# Fitting a minibinder to a nuclease A inhibitor family protein

The binder covers a surface made mostly of loops on a nuclease A inhibitor family protein from Emticicia. This surface offers several acidic side chains, an exposed tryptophan and the end of the target chain. The binder is a helical miniprotein of 78 residues.

Target sequence: MSEIIQTAEKSFVETLTESVNGLFYPSESDEKIKVIDWQADNPAPFDTILFRKYIGVVPSVRVEVLPWEKFFDAIIIEKDWWTDFEKQRAASFLKVKELITANLTNIEYLRAGNRVEFEAYLIGQDKEGKWKGLKTLIIET

Starting binder sequence: GEEERARAIYRKFRDASKSMRRALGTNDPAIIIAAALQFFTPEEQALIEALMERAGVEPEAGEDALEFLRELRRRLFQ

Predicted structure:
């Protein structure tokens, strides 16, 4: 009964969107983070064929699957040259990671594009099997 | 290999330089790079200096540190 009252509060997607608002993913550029909220008619275990369908790419586009923790480790693991800015950014991304892991399962990290410029996707399934997560552009050397 | 190592040290150097730029509140590449190099071993410092020499760039007072880093990347890896 009290949980029904809690459904009047913000949804996971709303909460995740607020959590990344104003955050930028650092690489050669600093890029905004967009929230993914895909509506699947028949949710199935994730695979690269379904992924390519959702992002609208032909089979020839390179898709790479990485350990999902690498998405966060690149920005959260402290370096000795960090100042308050990097520490605050890392704390913000840690909260995002906690939201993701508390609400999604089968989390995957996928990159679509070429070796230098690619879209990075961090996606997982909610309790209804629908795909949700994060998208950003990464430009690497 | 050698190319992978060059890319890795450039990325570490870029990240340290961006952090020092922010912390010191200056855009002068000579000041920023001197501060950033404090976080590198002598071997890493020598590699960074060799990369700058190979690219034909030097940090100069009064220039833009972010432009310096972009040009260094461009000459090394593009």
């Amino acid at each position: 009964m009290s949980e029904i009252i809690q459904t009047a509060e913000k949804s996971f997607v709303e909460t995740l969107t607020e959590s990344v608002n104003g955050l930028f993913y650092p690489s050669e550029s600093d890029e905004k983070i967009k929230v993914i909220d895909w509506q699947a008619d028949n949710p199935a275990p994730f695979d690269t064929i379904l992924f390519r369908k959702y992002i609208g790419v032909v089979p020839s586009v390179r898709v790479e699957v990485l350990p999902w923790e690498k998405f966060f480790d690149a920005i959260i693991i402290e370096k000795d040259w960090w100042t308050d800015f990097e520490k605050q950014r890392a704390a913000s991304f840690l909260k995002v990671k906690e939201l993701i892991t508390a609400n999604l399962t089968n989390i995957e990290y996928l990159r679509a594009g070429n070796r230098v410029e690619f879209e990075a996707y961090l996606i997982g399934q909610d309790k209804e099997g629908k795909w949700k997560g994060l998208k950003t552009l990464i430009i690497e050397t | 290999g050698e190319e992978e190592r060059a890319r890795a040290i450039y990325r570490k150097f870029r990240d340290a330089s961006k952090s020092m730029r922010r912390a010191l509140g200056t855009n002068d590449p000579a000041i920023i790079i001197a501060a950033a190099l404090q976080f590198f071993t002598p071997e890493e410092q020598a590699l960074i200096e060799a990369l700058m020499e190979r690219a034909g760039v030097e940090p100069e007072a009064g220039e833009d540190a972010l432009e310096f880093l972009r040009e260094l990347r461009r000459r090394l890896f593009q």

At the start, binder helix 1 runs from target T141, past target E28 and D30, to target W81 and E86. Helix 2 also meets target W81, while helix 4 reaches target E28, E140 and T141. Each step makes one replacement in the best design so far. All structures and effects come from computed predictions and comparisons between them, not from measurements.

## The tryptophan loop and the target's chain end

Q: Binder F39, in helix 2, rests against target D80 and W81. What does F39R do?

A: Predicted affinity is lower, so F39 stays. The arginine still touches target W81 and hydrogen-bonds to the backbone of W81 and W82, but leaves D80. Binder R14 and K18 gain polar contacts, while binder R7 and Y10 lose their packing against target T141, and binder M20 against target W81. The new bonds apparently cannot make up for the fit of the phenyl ring.

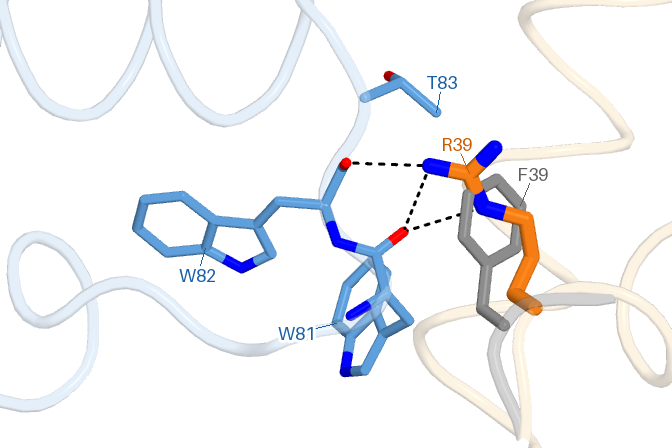
F39R beside target W81, W82 and T83, with the old binder laid onto the new pose, the old side chain gray, the new one orange and target residues blue. Here and below, any dashes link polar atoms that lie close in one sampled model; the text counts only contacts that most of the models share.

Q: Binder R73, in helix 4, lies against target E28 and T141, forms a salt bridge with E28 and hydrogen-bonds to the E140 backbone. How does R73K fare?

A: It is disfavored by the calculation, and R73 stays. Lysine keeps the salt bridge and bonds to target T141 instead of E140, while binder R7 and Y10 lose contacts nearby. Positive charge alone seems insufficient, perhaps because arginine's broad tip can reach several partners at once.

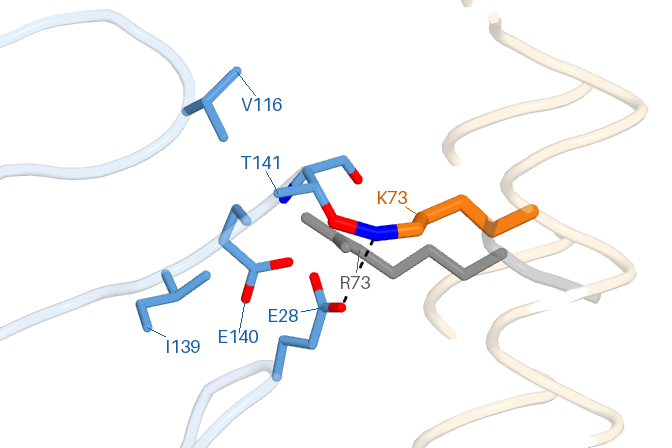
R73K among target E28, V116, I139, E140 and T141.

Q: Binder Y10, in helix 1, touches target E28 and T141 and hydrogen-bonds to E28. What follows from Y10V?

A: Predicted affinity is about the same, and Y10 is retained. Valine makes no lasting target contact. Binder R11 and R14 form salt bridges with target E140, as R14 gives up its bridge to target E28 and binder R73 its backbone bond. This rearrangement may offset the missing ring.

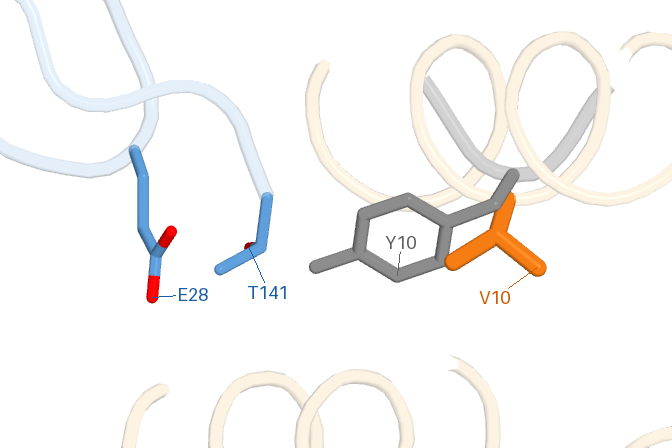
Y10V with target E28 and T141.

Q: Binder D15 sits in the middle of helix 1, against target W81. What happens with D15P?

A: The predicted effect is strongly negative, and D15 stays. The calculation cannot place this binder on the target with confidence. Proline lacks the backbone hydrogen that a helix needs, so it probably distorts the main binding helix.

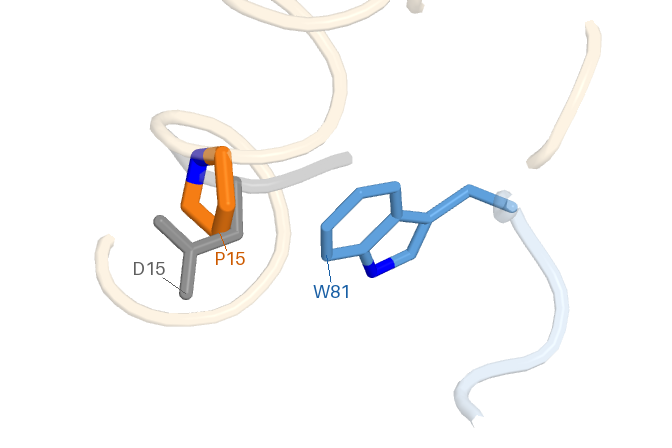
D15P next to target W81.

Q: Binder K12, a turn earlier in helix 1, also leans on target W81. What is the effect of K12R?

A: The variant is predicted to bind more tightly and becomes the best design so far. Arginine keeps the contact with target W81, and across the interface binder R73 gains a hydrogen bond to target T141. A flat, positive guanidinium group may suit the tryptophan ring better than lysine's amine does.

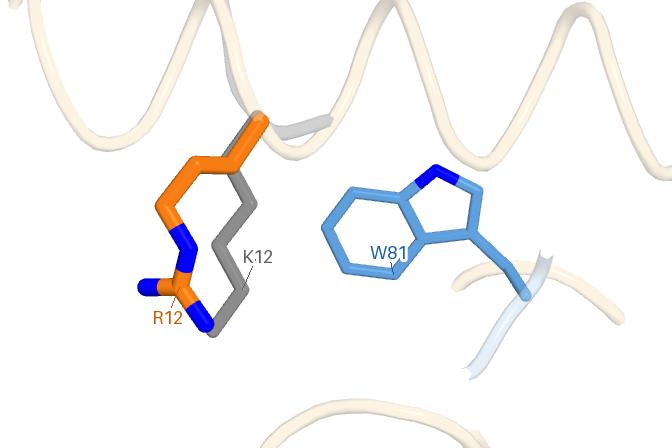
K12R alongside target W81.

Q: With R12 in place, binder D15 still touches target W81. How does D15E compare?

A: Predicted affinity is lower, so the replacement is dropped. Glutamate also touches target W81, but the bond from binder R73 to target T141 disappears. Since the charge is unchanged, the extra length is the likely difficulty.

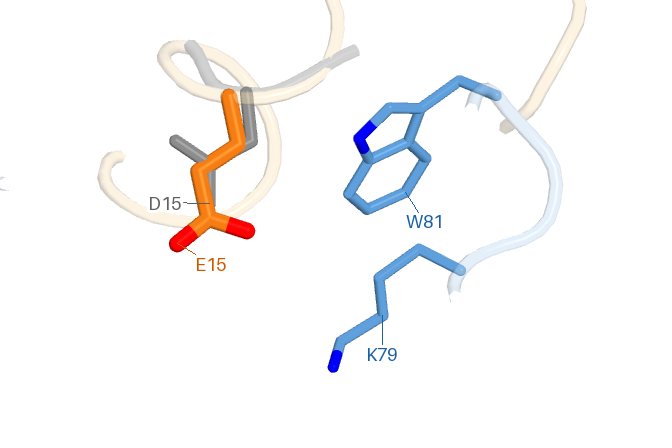
D15E near target K79 and W81.

Q: Binder R7, early in helix 1, lies against target T141. What does R7M bring?

A: It is strongly disfavored by the calculation, and R7 stays. Methionine still meets target T141, though binder R73 loses its hydrogen bond there. These contacts hardly explain so large an effect, but losing a positive charge near the target's acidic end may contribute.

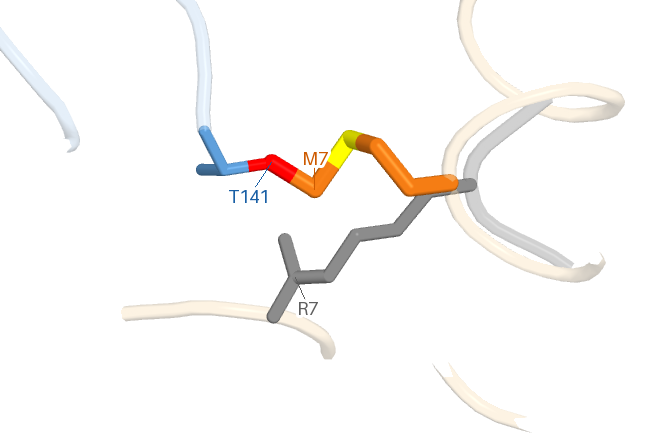
R7M beside target T141.

Q: Binder R12 rests on target W81. What happens when R12D reverses its charge?

A: The replacement is predicted to destabilize the complex, so R12 is kept. Aspartate forms a salt bridge with target K79 but leaves W81, and binder R73 loses its bond to target T141. A long, positive side chain near the tryptophan seems worth more than the new ion pair.

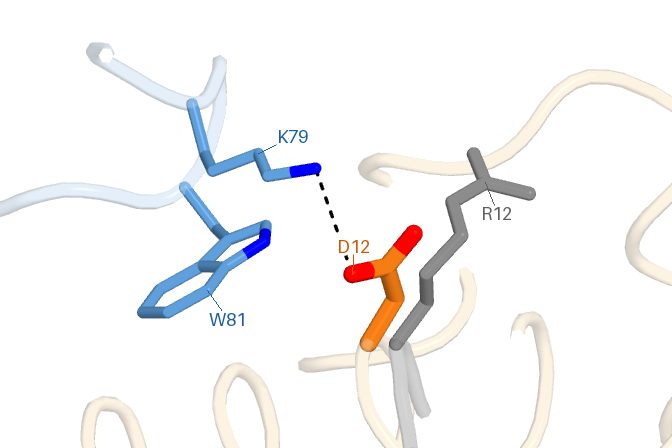
R12D with target K79 and W81.

Q: Binder R73 now pairs with target E28 and hydrogen-bonds to target T141 and the E140 backbone. What does R73E do?

A: Predicted affinity is far lower, and R73 remains. Glutamate still touches target T141 but makes none of those polar links, and it puts a negative charge close to target E28. Binder Y10 also parts from target T141. Repulsion plausibly explains why this costs more than lysine does.

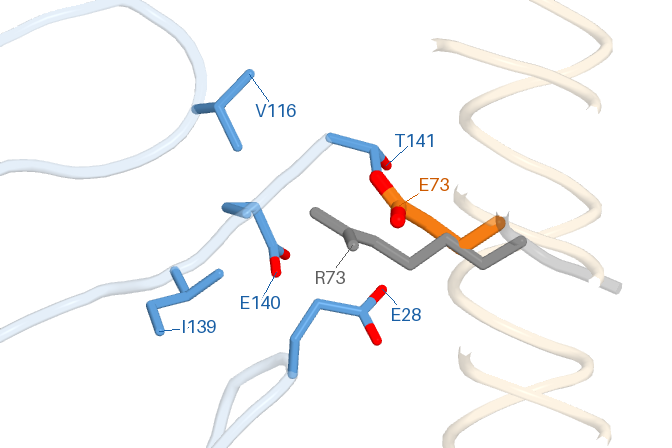
R73E amid target E28, V116, I139, E140 and T141.

Q: Binder D15 lies against target W81. How does D15P fare in the design that now carries R12?

A: The variant is predicted to bind far more weakly and is set aside. Once again no reliable arrangement of the complex emerges. This fits a disturbed helix backbone, which a neighboring side chain would be unlikely to repair.

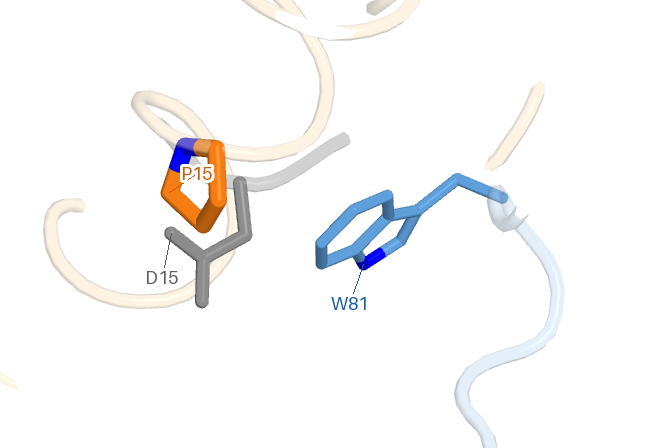
D15P shown with target W81.

Q: Binder F39 contacts target D80 and W81. What comes of adding a hydroxyl through F39Y?

A: The predicted effect is negative, so F39 is kept. Tyrosine touches the same target residues, leaving the contacts without an explanation. Both arginine and tyrosine are more polar than phenylalanine, which suggests that this position prefers a nonpolar group.

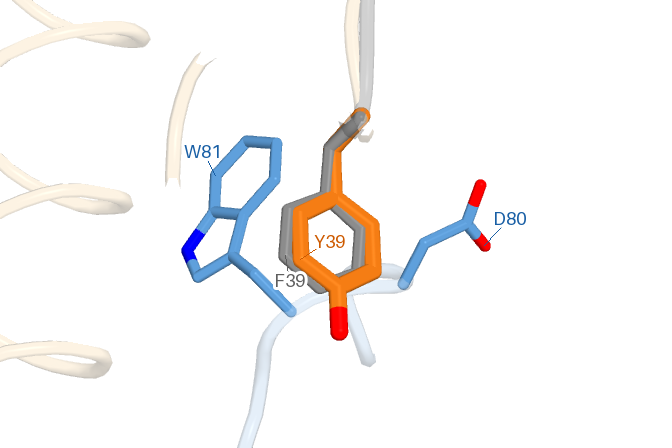
F39Y against target D80 and W81.

## Helix 1 along the acidic loop

Q: In the best design so far, binder K18 in helix 1 only grazes target S27 and D30. What is the result of K18Y?

A: The calculation strongly disfavors it, and K18 stays. The variant has no dependable placement on the target, so its contacts cannot be read. Lysine may supply useful attraction to the acidic loop even without close contact, or the bulky ring may not fit.

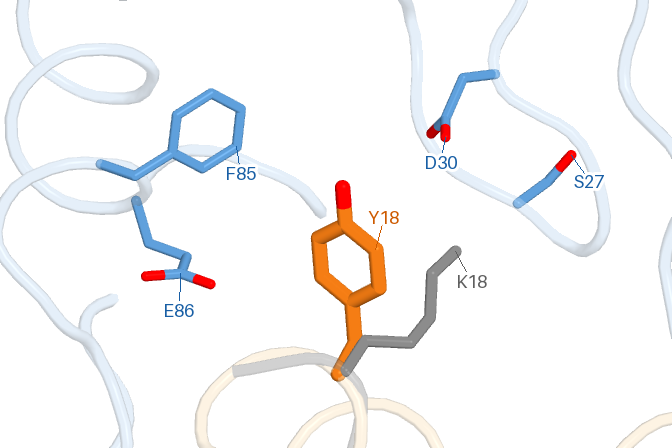
K18Y laid onto the earlier design's pose, with target S27, D30, F85 and E86.

Q: Binder R14, in helix 1, lies along target E28 and forms a salt bridge with it. How does R14F turn out?

A: It is predicted to stabilize the complex, and F14 joins R12 in the best design so far. The ring rests against target E28, without the salt bridge. Binder R7 now reaches target R115, binder R11 meets target E140, and binder D15 hydrogen-bonds to target W81. Meanwhile, target E28 loses its contacts with binder Y10 and its packing against binder R73. The gain may come from a resettling of helix 1 as much as from the ring itself.

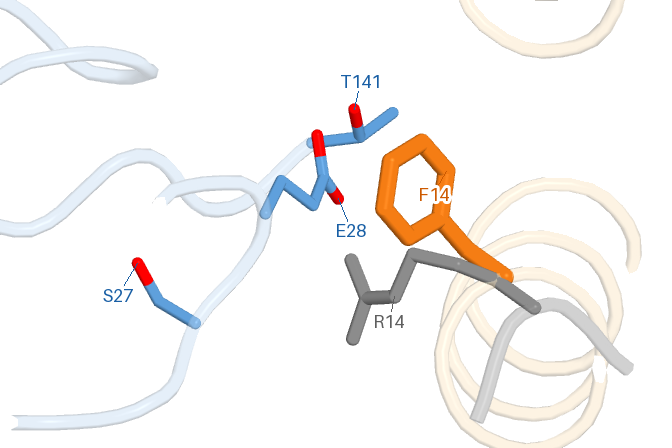
R14F near target S27, E28 and T141.

## Helix 4 and the binder's periphery

Q: Binder E67, in helix 4, has no persistent contact with the target. What does E67A do?

A: The predicted effect is neutral, and E67 is retained. Alanine makes no lasting contact either. This charge probably sits too far from the acidic target surface for its removal to matter.

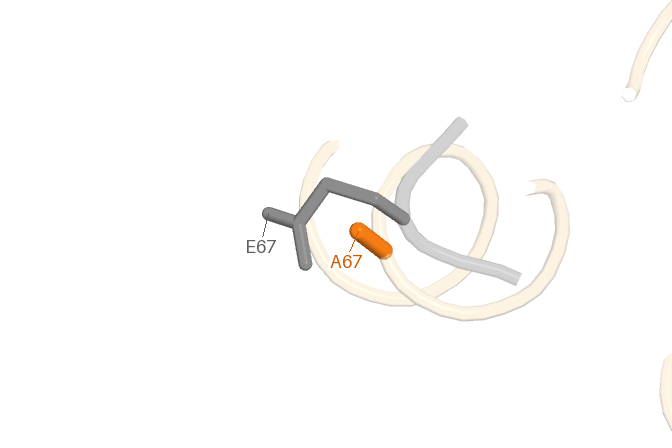
E67A, with no target residue close enough to draw.

Q: Binder E58 lies in a loop and has no regular partner on the target. What about E58R?

A: Predicted affinity is essentially unchanged, so E58 stays. Arginine finds no steady partner either. Together with the previous step, this suggests that simply making the binder more positive achieves little.

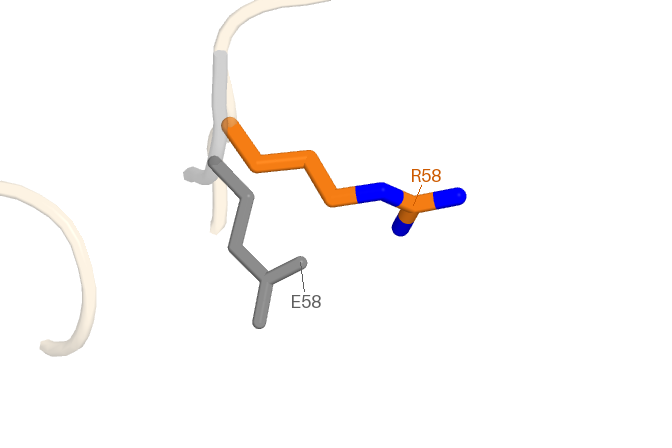
E58R, with no target residue within drawing range.

Q: Binder R70, in helix 4, just brushes target E28. How does R70L fare?

A: The variant is predicted to bind more weakly, and R70 is kept. Leucine has the same marginal contact, so the contacts do not account for the result. A longer-range attraction between arginine and target E28 is one possible explanation.

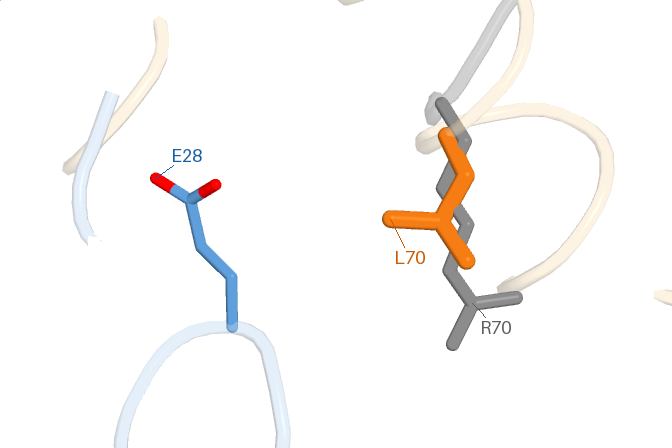
R70L near target E28.

## Helix 1 at the tryptophan

Q: Binder D15 now both touches target W81 and hydrogen-bonds to it. What is the effect of D15N?

A: Predicted affinity is much lower, so D15 stays. Asparagine keeps the contact but loses the hydrogen bond. Binder R7 leaves target R115 and binder F40 leaves target W81, although binder R70 gains a bond to the backbone of target E28. Alongside the glutamate result, this suggests that the position needs both aspartate's short reach and its charged, hydrogen-bond-accepting tip.

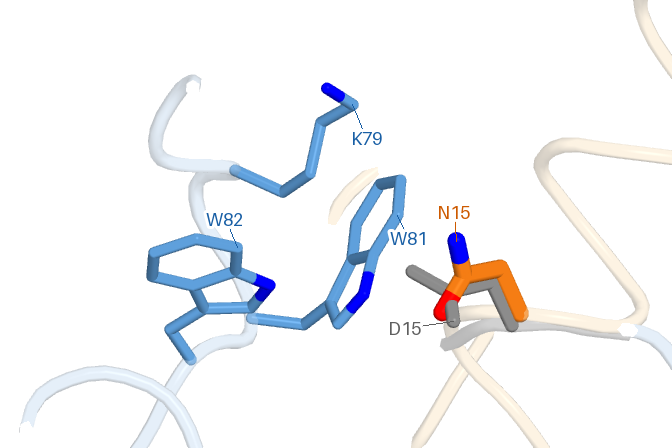
D15N beside target K79, W81 and W82.

## What this target wants from a binder

The best design overall carries K12R/R14F. Its predicted affinity is far higher than that of the starting binder, and its interface is modelled with confidence.

Final binder sequence: GEEERARAIYRRFFDASKSMRRALGTNDPAIIIAAALQFFTPEEQALIEALMERAGVEPEAGEDALEFLRELRRRLFQ

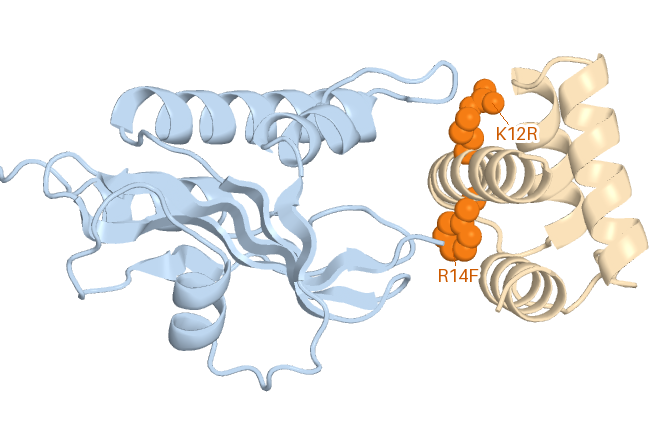
The whole final complex, with the target pale blue, the binder pale orange and the K12R/R14F side chains as orange spheres.

Around target W81, the predictions favor aspartate at binder position 15 and phenylalanine at 39, with binder A16 and F40 also touching the tryptophan. Arginine is preferred at binder position 12, although it shows no steady target contact in the final model, so its role may be partly indirect. Nearby, binder S19 and R22 bond to target E86, but no step tests them.

Along the acidic loop and the target's chain end, the predictions favor phenylalanine at binder position 14, against target E28. They also favor keeping the binder's positive side chains there: R7 and R73 against target T141, K18 paired with target D30, and R70 near target E28. Binder position 10 tolerates valine, and the charge changes tried at 58 and 67 make little difference.

The calculations argue against proline in the middle of helix 1, a negative charge at binder position 73, more polar replacements at 39, and even close relatives of aspartate at 15. They also disfavor trading binder R7, K18 or R70 for the uncharged residues tried, even where the original contact looks slight.